An arginine in a loop near the end of the chain stands out at the binding site of this target, a bacterial YdhG-like domain-containing protein. Beside it, helices present a mix of charged and hydrophobic side chains. The binder is a nanobody.

Target sequence: MGRSRNTTDWTDASVDDFIAGQPSEKVRADSRALIELMSRITGEAPRMWGPTIVGFGSYHYRYASGREGDAPLAAFSPRRPELVIYVTPEALDAETMAGLGKHRATKACVYVKQLDDVNLDVLATLVERSISVAESTYPQDRS

Starting nanobody: QVQLVESGGGLVQPGRSLRLSCAASGYTGTIGKMAWYRQAPGKQRELVASIFLSGLTNYADSVKGRFTISRDNGKNTVYLQMNSLKPEDTAVYYCNVGFTSYWGQGTQVTVSS

Here is the predicted structure of the unmutated complex.
């Protein structure tokens, strides 16, 4: 989404090494589960987006101001004490969020302490809706 | 390697229907998103419809109410039911899985008198 303003980009850093470096086994296991989920939804392998975000796929955005850039279609970051799931703000509908389980949310982020606290099917739907919003807002040329 | 085989195109008169299908093979596991795109001569390829594993669908405004996307998860196959076809729907139709840049040869749909 638009959280990556203009300097964050894909890196060659190892996702496996980044996850292995997380301090707890629960965070590492939850991160691997998010990788499986987001890879399945996007059909993309995980790649590091900047130093701390694991991203999947790419879309190009162009704001009314003329600013443009690329962002992952789906992304998360293990940030102690929580996992951050990045979503488009329009994907945060009340019914979906009521079914998600224990979380907190800001404009473009959903924070969960651990995946055991959430319904993974609802989380998958949230990620799907976020991608659909991005595609509807920014139609892509996939030549 | 992922392979996509589109079928079901043809030449039809305006107002008629066609059903496209696309089988995906070589894909490990369940495909999360399947989609149809189309490309008319001289134009960029555009999204027509998409469907996620959850059943969530999206449609281009130009086809809403006329086209229906569906999928068979057991066969990794996506379908596009195209009703009330118009000359503007003339294009090569491609399926896509995930957000990959892999494209098959597509299937031609021509709507003309």
């Amino acid at each position: 989404m638009g959280r990556s303003r203009n300097t964050t980009d894909w890196t060659d850093a190892s996702v496996d090494d980044f996850i292995a470096g997380q301090p707890s086994e629960k965070v590492r296991a939850d991160s691997r589960a998010l990788i499986e989920l987001m890879s399945r939804i996007t059909g993309e392998a995980p790649r590091m987006w900047g130093p701390t975000i694991v991203g999947f796929g790419s879309y190009h955005y162009r704001y009314a101001s003329g600013r443009e850039g690329d962002a992952p279609l789906a992304a998360f970051s293990p940030r102690r004490p929580e996992l951050v799931i990045y979503v488009t703000p329009e994907a945060l509908d009340a019914e979906t969020m009521a079914g998600l389980g224990k979380h907190r949310a800001t404009k473009a982020c959903v924070y969960v302490k651990q995946l055991d606290d959430v319904n993974l099917d609802v989380l998958a739907t949230l990620v799907e809706r976020s991608i659909s919003v991005a595609e509807s807002t920014y139609p892509q040329d996939r030549s | 390697q992922v392979q996509l085989v589109e079928s079901g195109g043809g030449l039809v008169q305006p107002g008629r229907s066609l059903r496209l299908s696309c089988a995906a093979s070589g894909y490990t596991g369940t495909i999360g998103k399947m989609a149809w795109y189309r490309q008319a001569p001289g134009k960029q390829r555009e999204l027509v419809a998409s469907i996620f594993l959850s059943g969530l669908t999206n449609y281009a405004d130009s086809v809403k109410g006329r086209f229906t996307i569906s999928r068979d998860n057991g066969k990794n196959t996506v379908y596009l039911q195209m009703n009330s076809l118009k000359p503007e729907d003339t294009a090569v139709y491609y399926c896509n899985v995930g957000f990959t840049s892999y494209w098959g040869q597509g299937t031609q749909v021509t709507v003309s008198s």

Every structure and binding effect described here is computed, and however reasonable it looks, none has been measured. Residues are numbered sequentially along each chain, without an antibody numbering scheme. Each step mutates the template, meaning the best nanobody so far.

Q: The first step makes N58K and F99Y. N58 in CDR2 rests on the target's S132, while F99 in CDR3 lies against its T42, L73, I131, E135 and R142. How does the variant fare?

A: It is predicted to bind worse, with no reliable placement on the target. The added hydroxyl may suit the partly hydrophobic patch poorly, but the lysine could equally be responsible.

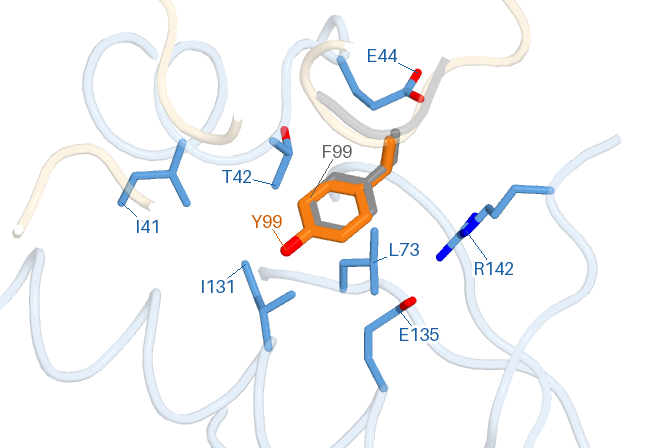
F99Y near target T42, L73, I131, E135 and R142, with the old side chain gray, the new one orange and target residues blue. In every panel, a dashed line is a polar contact in that particular model; the text goes by what most predictions agree on, which may be fewer bonds.

Q: K33 in CDR1 forms a salt bridge with the target's E135, and G98 in CDR3 only grazes its T42 and G43. What follows from K33I with G98S?

A: The pair comes out far behind in the prediction, and its pose is uncertain. Isoleucine cannot pair with a carboxylate, which is a likely cost, though the serine may also crowd the interface.

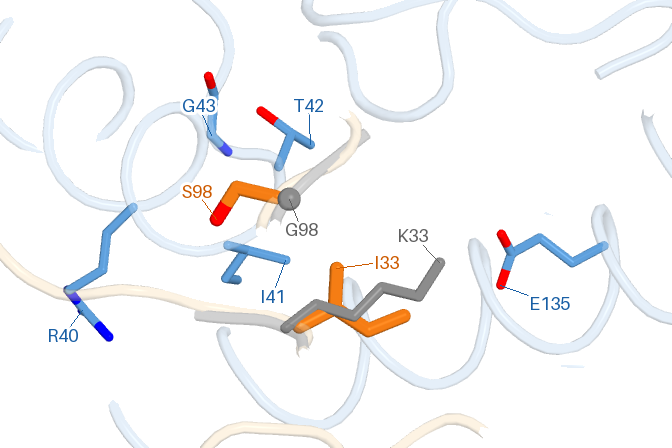
K33I and G98S, overlaid on the template's pose, with target T42, G43 and E135.

Q: What about G29S with K33S? In CDR1, G29 has no lasting contact, while K33 pairs with the target's E135.

A: Predicted binding is much worse, and no dependable pose emerges. This step shares the loss of the positive charge with the previous one, which points toward the salt bridge.

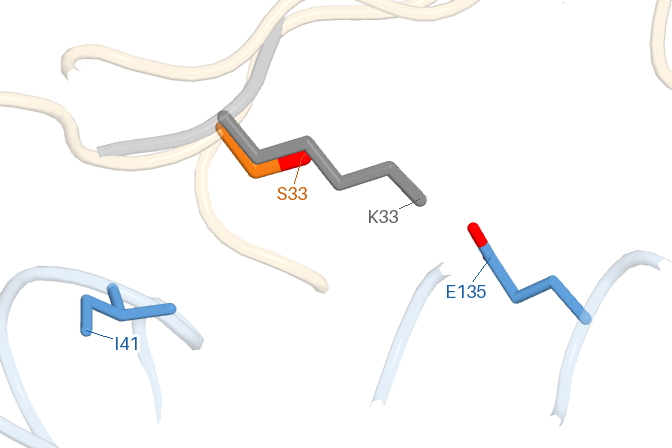
K33S, overlaid on the template's pose, with target I41 and E135.

Q: In CDR2, F52 sits against the target's I41, E128 and I131, and L56 against its E128 and R129. How do F52L and L56E compare with the template?

A: They fall far behind in the prediction, without a settled binding position. Leucine may cover the isoleucines less well than a ring does, and the glutamate may be repelled by E128.

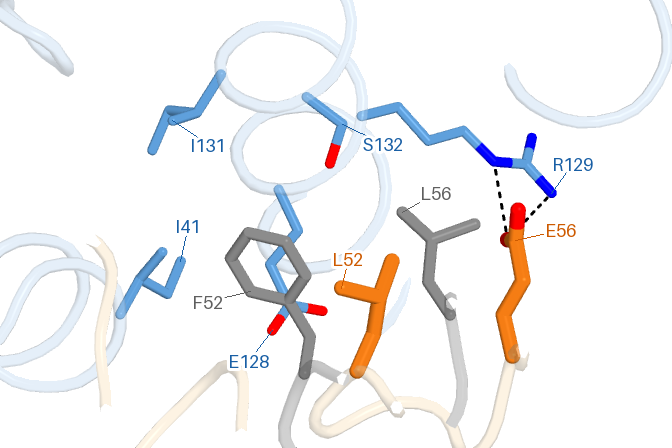
F52L and L56E beside target I41, E128, R129 and I131.

Q: This step combines G29F, K33S and N58Q. G29 makes no regular contact, K33 bridges to the target's E135, and N58 touches its S132. What happens?

A: The variant is predicted to bind far worse and cannot be placed with confidence. Once more the charge at 33 is missing, although the other mutations may contribute.

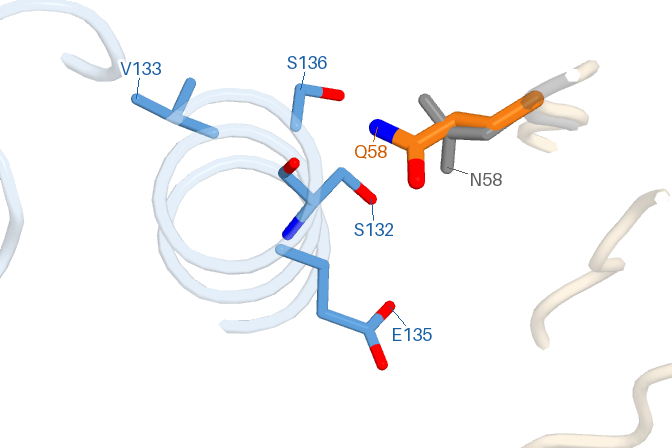
N58Q, overlaid on the template's pose, near target S132, E135 and S136.

Q: F52 covers the target's I41 and I131, and F99 reaches its T42, L73 and I131, among others. What is the effect of F52L with F99L?

A: The prediction puts it far behind, with no trustworthy pose. Both side chains stay hydrophobic, so size or shape probably matters. F52L also appears in an earlier large loss, which leaves the role of F99L unclear.

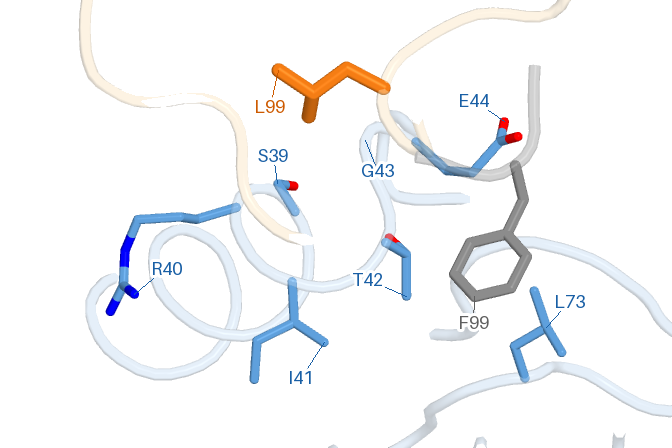
F99L, overlaid on the template's pose, near target T42, E44 and L73.

Q: I31 in CDR1 has no stable contact, and F52 lies on the target's I41, E128 and I131. How does I31L with F52V do?

A: It is predicted to bind much worse, and its position is again unresolved. Valine is smaller still than leucine, strengthening the suspicion that position 52 needs a broad side chain.

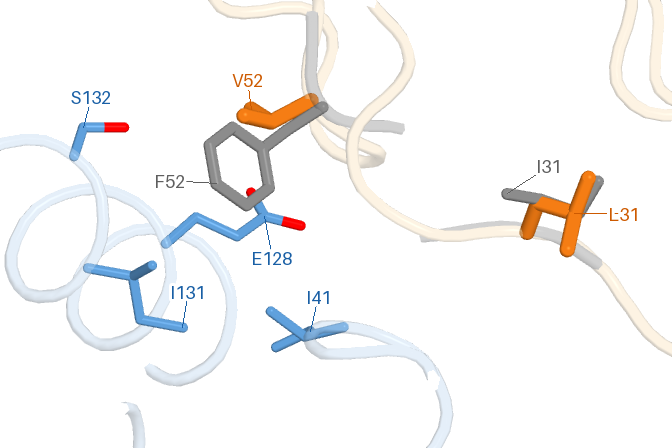
F52V and I31L, with target I41, E128, I131 and S132.

Q: Y27 in CDR1 just brushes the target's G43, while F52 rests on its I41, E128 and I131. What do Y27S and F52W bring?

A: They come out ahead in the prediction, and both enter the template. W52 keeps the old packing and adds a hydrogen bond to the target's S132, while S27 makes no consistent contact. The nanobody's T30 now meets the target's R40, and its N96 hydrogen-bonds to R142, though its W103 stops packing there. Keeping an aromatic ring plausibly helps, but neither mutation is tested alone.

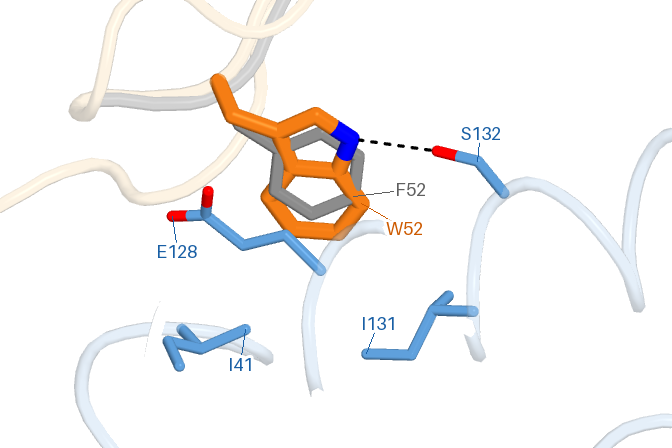
F52W against target I41, E128, I131 and S132.

Q: Next come T30I, K33R and W52F. T30 touches the target's R40, K33 pairs with its E135 while lying near the like-charged R142, and W52 packs on its I41, E128 and I131 and bonds to S132. What is the result?

A: This variant is predicted to bind better, so all three mutations carry forward. I30 stays on R40, and the nanobody's G32 gains a backbone hydrogen bond to that residue. R33 keeps the salt bridge without the close approach to R142, which may ease repulsion. F52 retains the packing but gives up the S132 bond. In the framework, Q44 gains a hydrogen bond to the target's D141, while Y37, N96 and W103 lose theirs to R142. The credit belongs to the set.

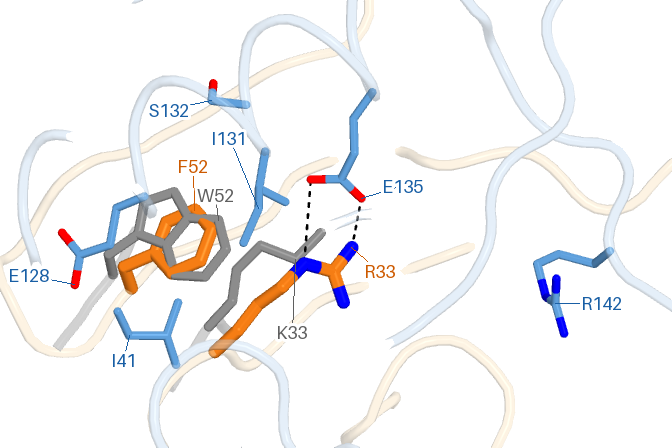
W52F and K33R, with target I41, I131, E135 and R142.

Q: S54 in CDR2 hydrogen-bonds to the target's E128. T57 in CDR2 skims its S132, and T100 in CDR3 skims its E44 and R142. How do S54T, T57I and T100Y fare?

A: Together they land far behind in the prediction. T54 keeps the bond, I57 makes no steady contact, and Y100 packs on the target's Q140 and R142. Although the nanobody's N58 gains hydrogen bonds, its I30 leaves R40 and its Y37 leaves R142. The added bulk may shift the whole binder.

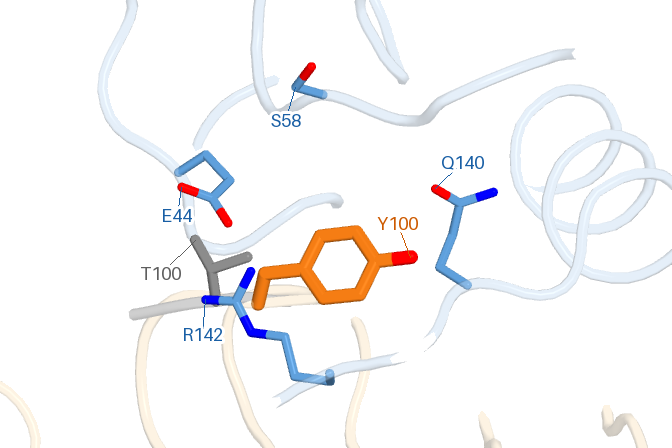
T100Y near target E44, Q140 and R142.

Q: L56 leans on the target's E128, T57 grazes its S132, and F99 contacts its T42, E44, L73, I131 and E135. What comes of L56D, T57L and F99K?

A: The variant is predicted to bind worse. D56 puts a negative charge beside E128, and L57 finds no steady partner. K99 trades the packing for hydrogen bonds to the target's E44 and Y138. The nanobody's R45 gains a salt bridge to D141, but this apparently does not offset the repulsion and lost packing, including that of I30 on R40.

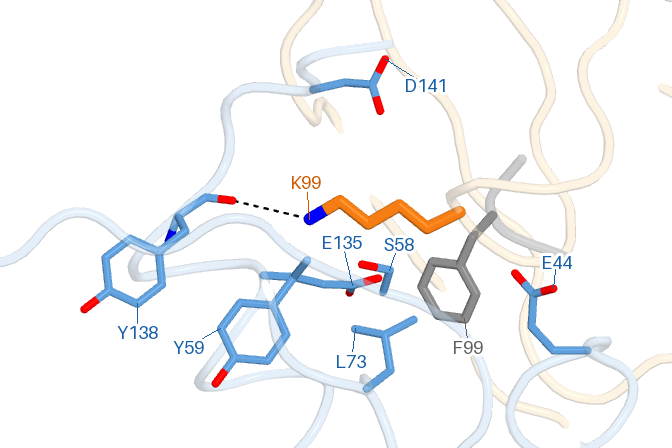
F99K with target E44, L73, E135 and Y138.

Q: With L56 on the target's E128 and T57 at the edge of its S132, what do L56R and T57D do?

A: They come out far behind in the prediction. R56 still lies on E128 but approaches the target's positive R129, and D57 has no lasting contact. The nanobody's G32 loses its backbone bond to R40. With opposite charges side by side on the target, either charge at 56 probably meets some repulsion.

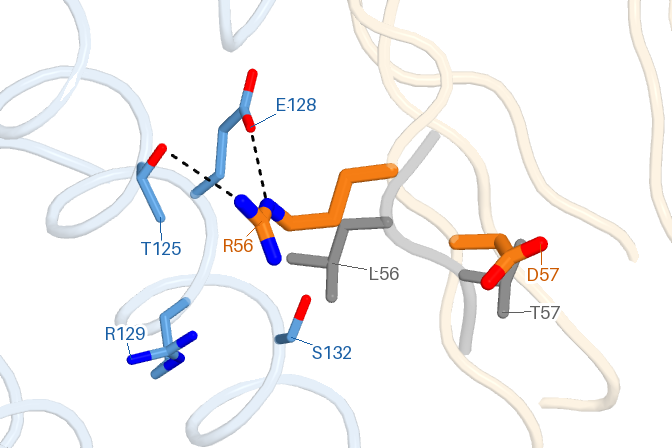
L56R and T57D near target E128, R129 and S132.

Q: This step tries L56W and F99Y. L56 touches the target's E128, and F99 spans its T42, E44, L73, I131 and E135. Where does it land?

A: Binding is predicted to be much worse. W56 packs on R129 instead of E128. Y99 hydrogen-bonds to E135 but leaves T42 and I131, and the nanobody's I30 comes off R40. Both larger side chains may fit poorly, and the tyrosine has now featured in two losses.

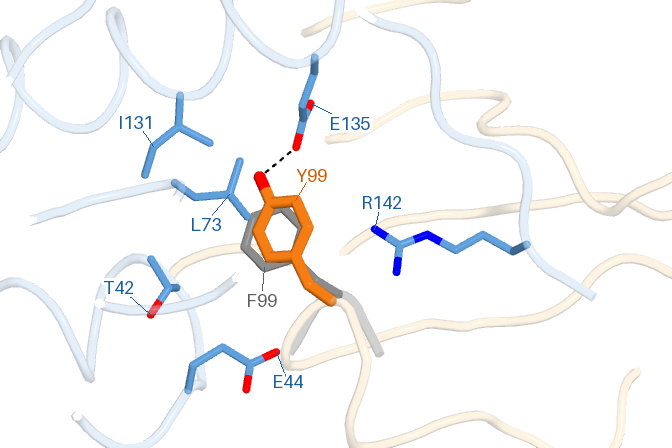
F99Y with target T42, L73, I131 and E135.

Q: S27 has no regular contact, and F99 lies on the target's T42, E44, L73, I131 and E135. How do S27Y and F99I compare?

A: They are predicted to bind better, and the template takes both. The restored Y27 only brushes the target's G43. I99 packs on T42, E44 and L73 and forms a backbone-to-backbone hydrogen bond with T42, while the nanobody's N58 settles on S132. A compact, branched side chain may let CDR3 sit closer, although its effect is not separated from that of Y27.

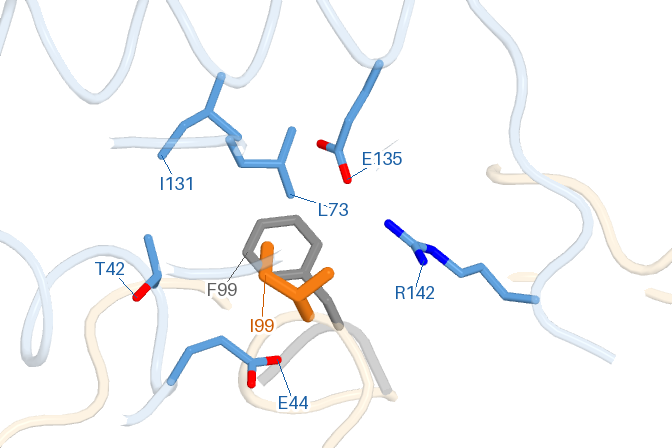
F99I against target T42, E44 and L73.

Q: Y27 grazes the target's G43, S54 hydrogen-bonds to its E128, and N58 packs on its S132 and bonds to S136. What follows from Y27F, S54G and N58L?

A: The prediction places this variant far behind. F27 has no stable contact, G54 hardly reaches E128, and L58 touches both serines without a hydrogen bond. The nanobody's I30 also loses R40. Removing the polar partners in CDR2 is the likeliest cause.

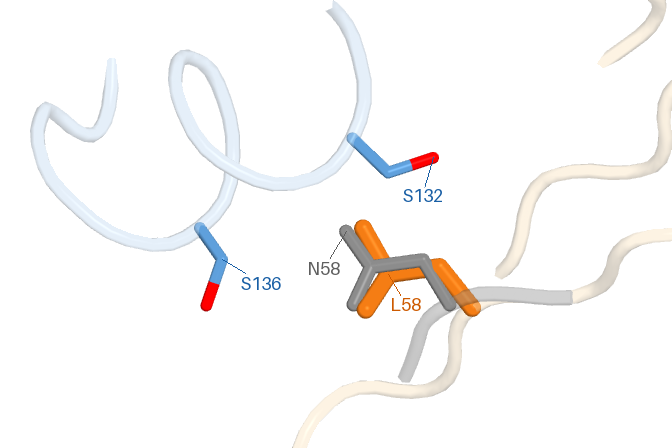
N58L beside target S132 and S136.

The best design overall is the template produced by S27Y and F99I. It differs from the start by T30I, K33R and F99I, is predicted to bind far better, and has a confidently modelled interface.

Final nanobody: QVQLVESGGGLVQPGRSLRLSCAASGYTGIIGRMAWYRQAPGKQRELVASIFLSGLTNYADSVKGRFTISRDNGKNTVYLQMNSLKPEDTAVYYCNVGITSYWGQGTQVTVSS

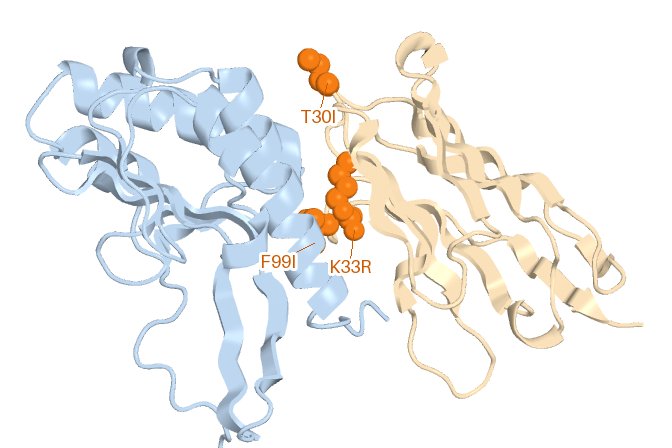
The whole final complex, with the target pale blue, the binder pale orange and side chains that differ from the start as orange spheres.

The predictions favor a positive residue at nanobody position 33, arginine in the best design, to meet the target's E135, and an aromatic ring at 52 over its I41 and I131. They favor isoleucine at 99 against the target's T42, E44 and L73, and I30 with the G32 backbone against its R40. In CDR2 they favor small polar residues at 54 and 58, bonding to the target's E128 and S136, with leucine at 56 across E128 and R129. The framework's Y37, R45 and W103 surround the target's R142.

The predictions argue against a neutral residue at 33, a smaller aliphatic one at 52, a charge or large ring at 56, tyrosine or lysine at 99, and losing the hydrogen bonds at 54 and 58. Since every step combines mutations, these preferences are inferences, firmest where the same kind of change recurs with the same result.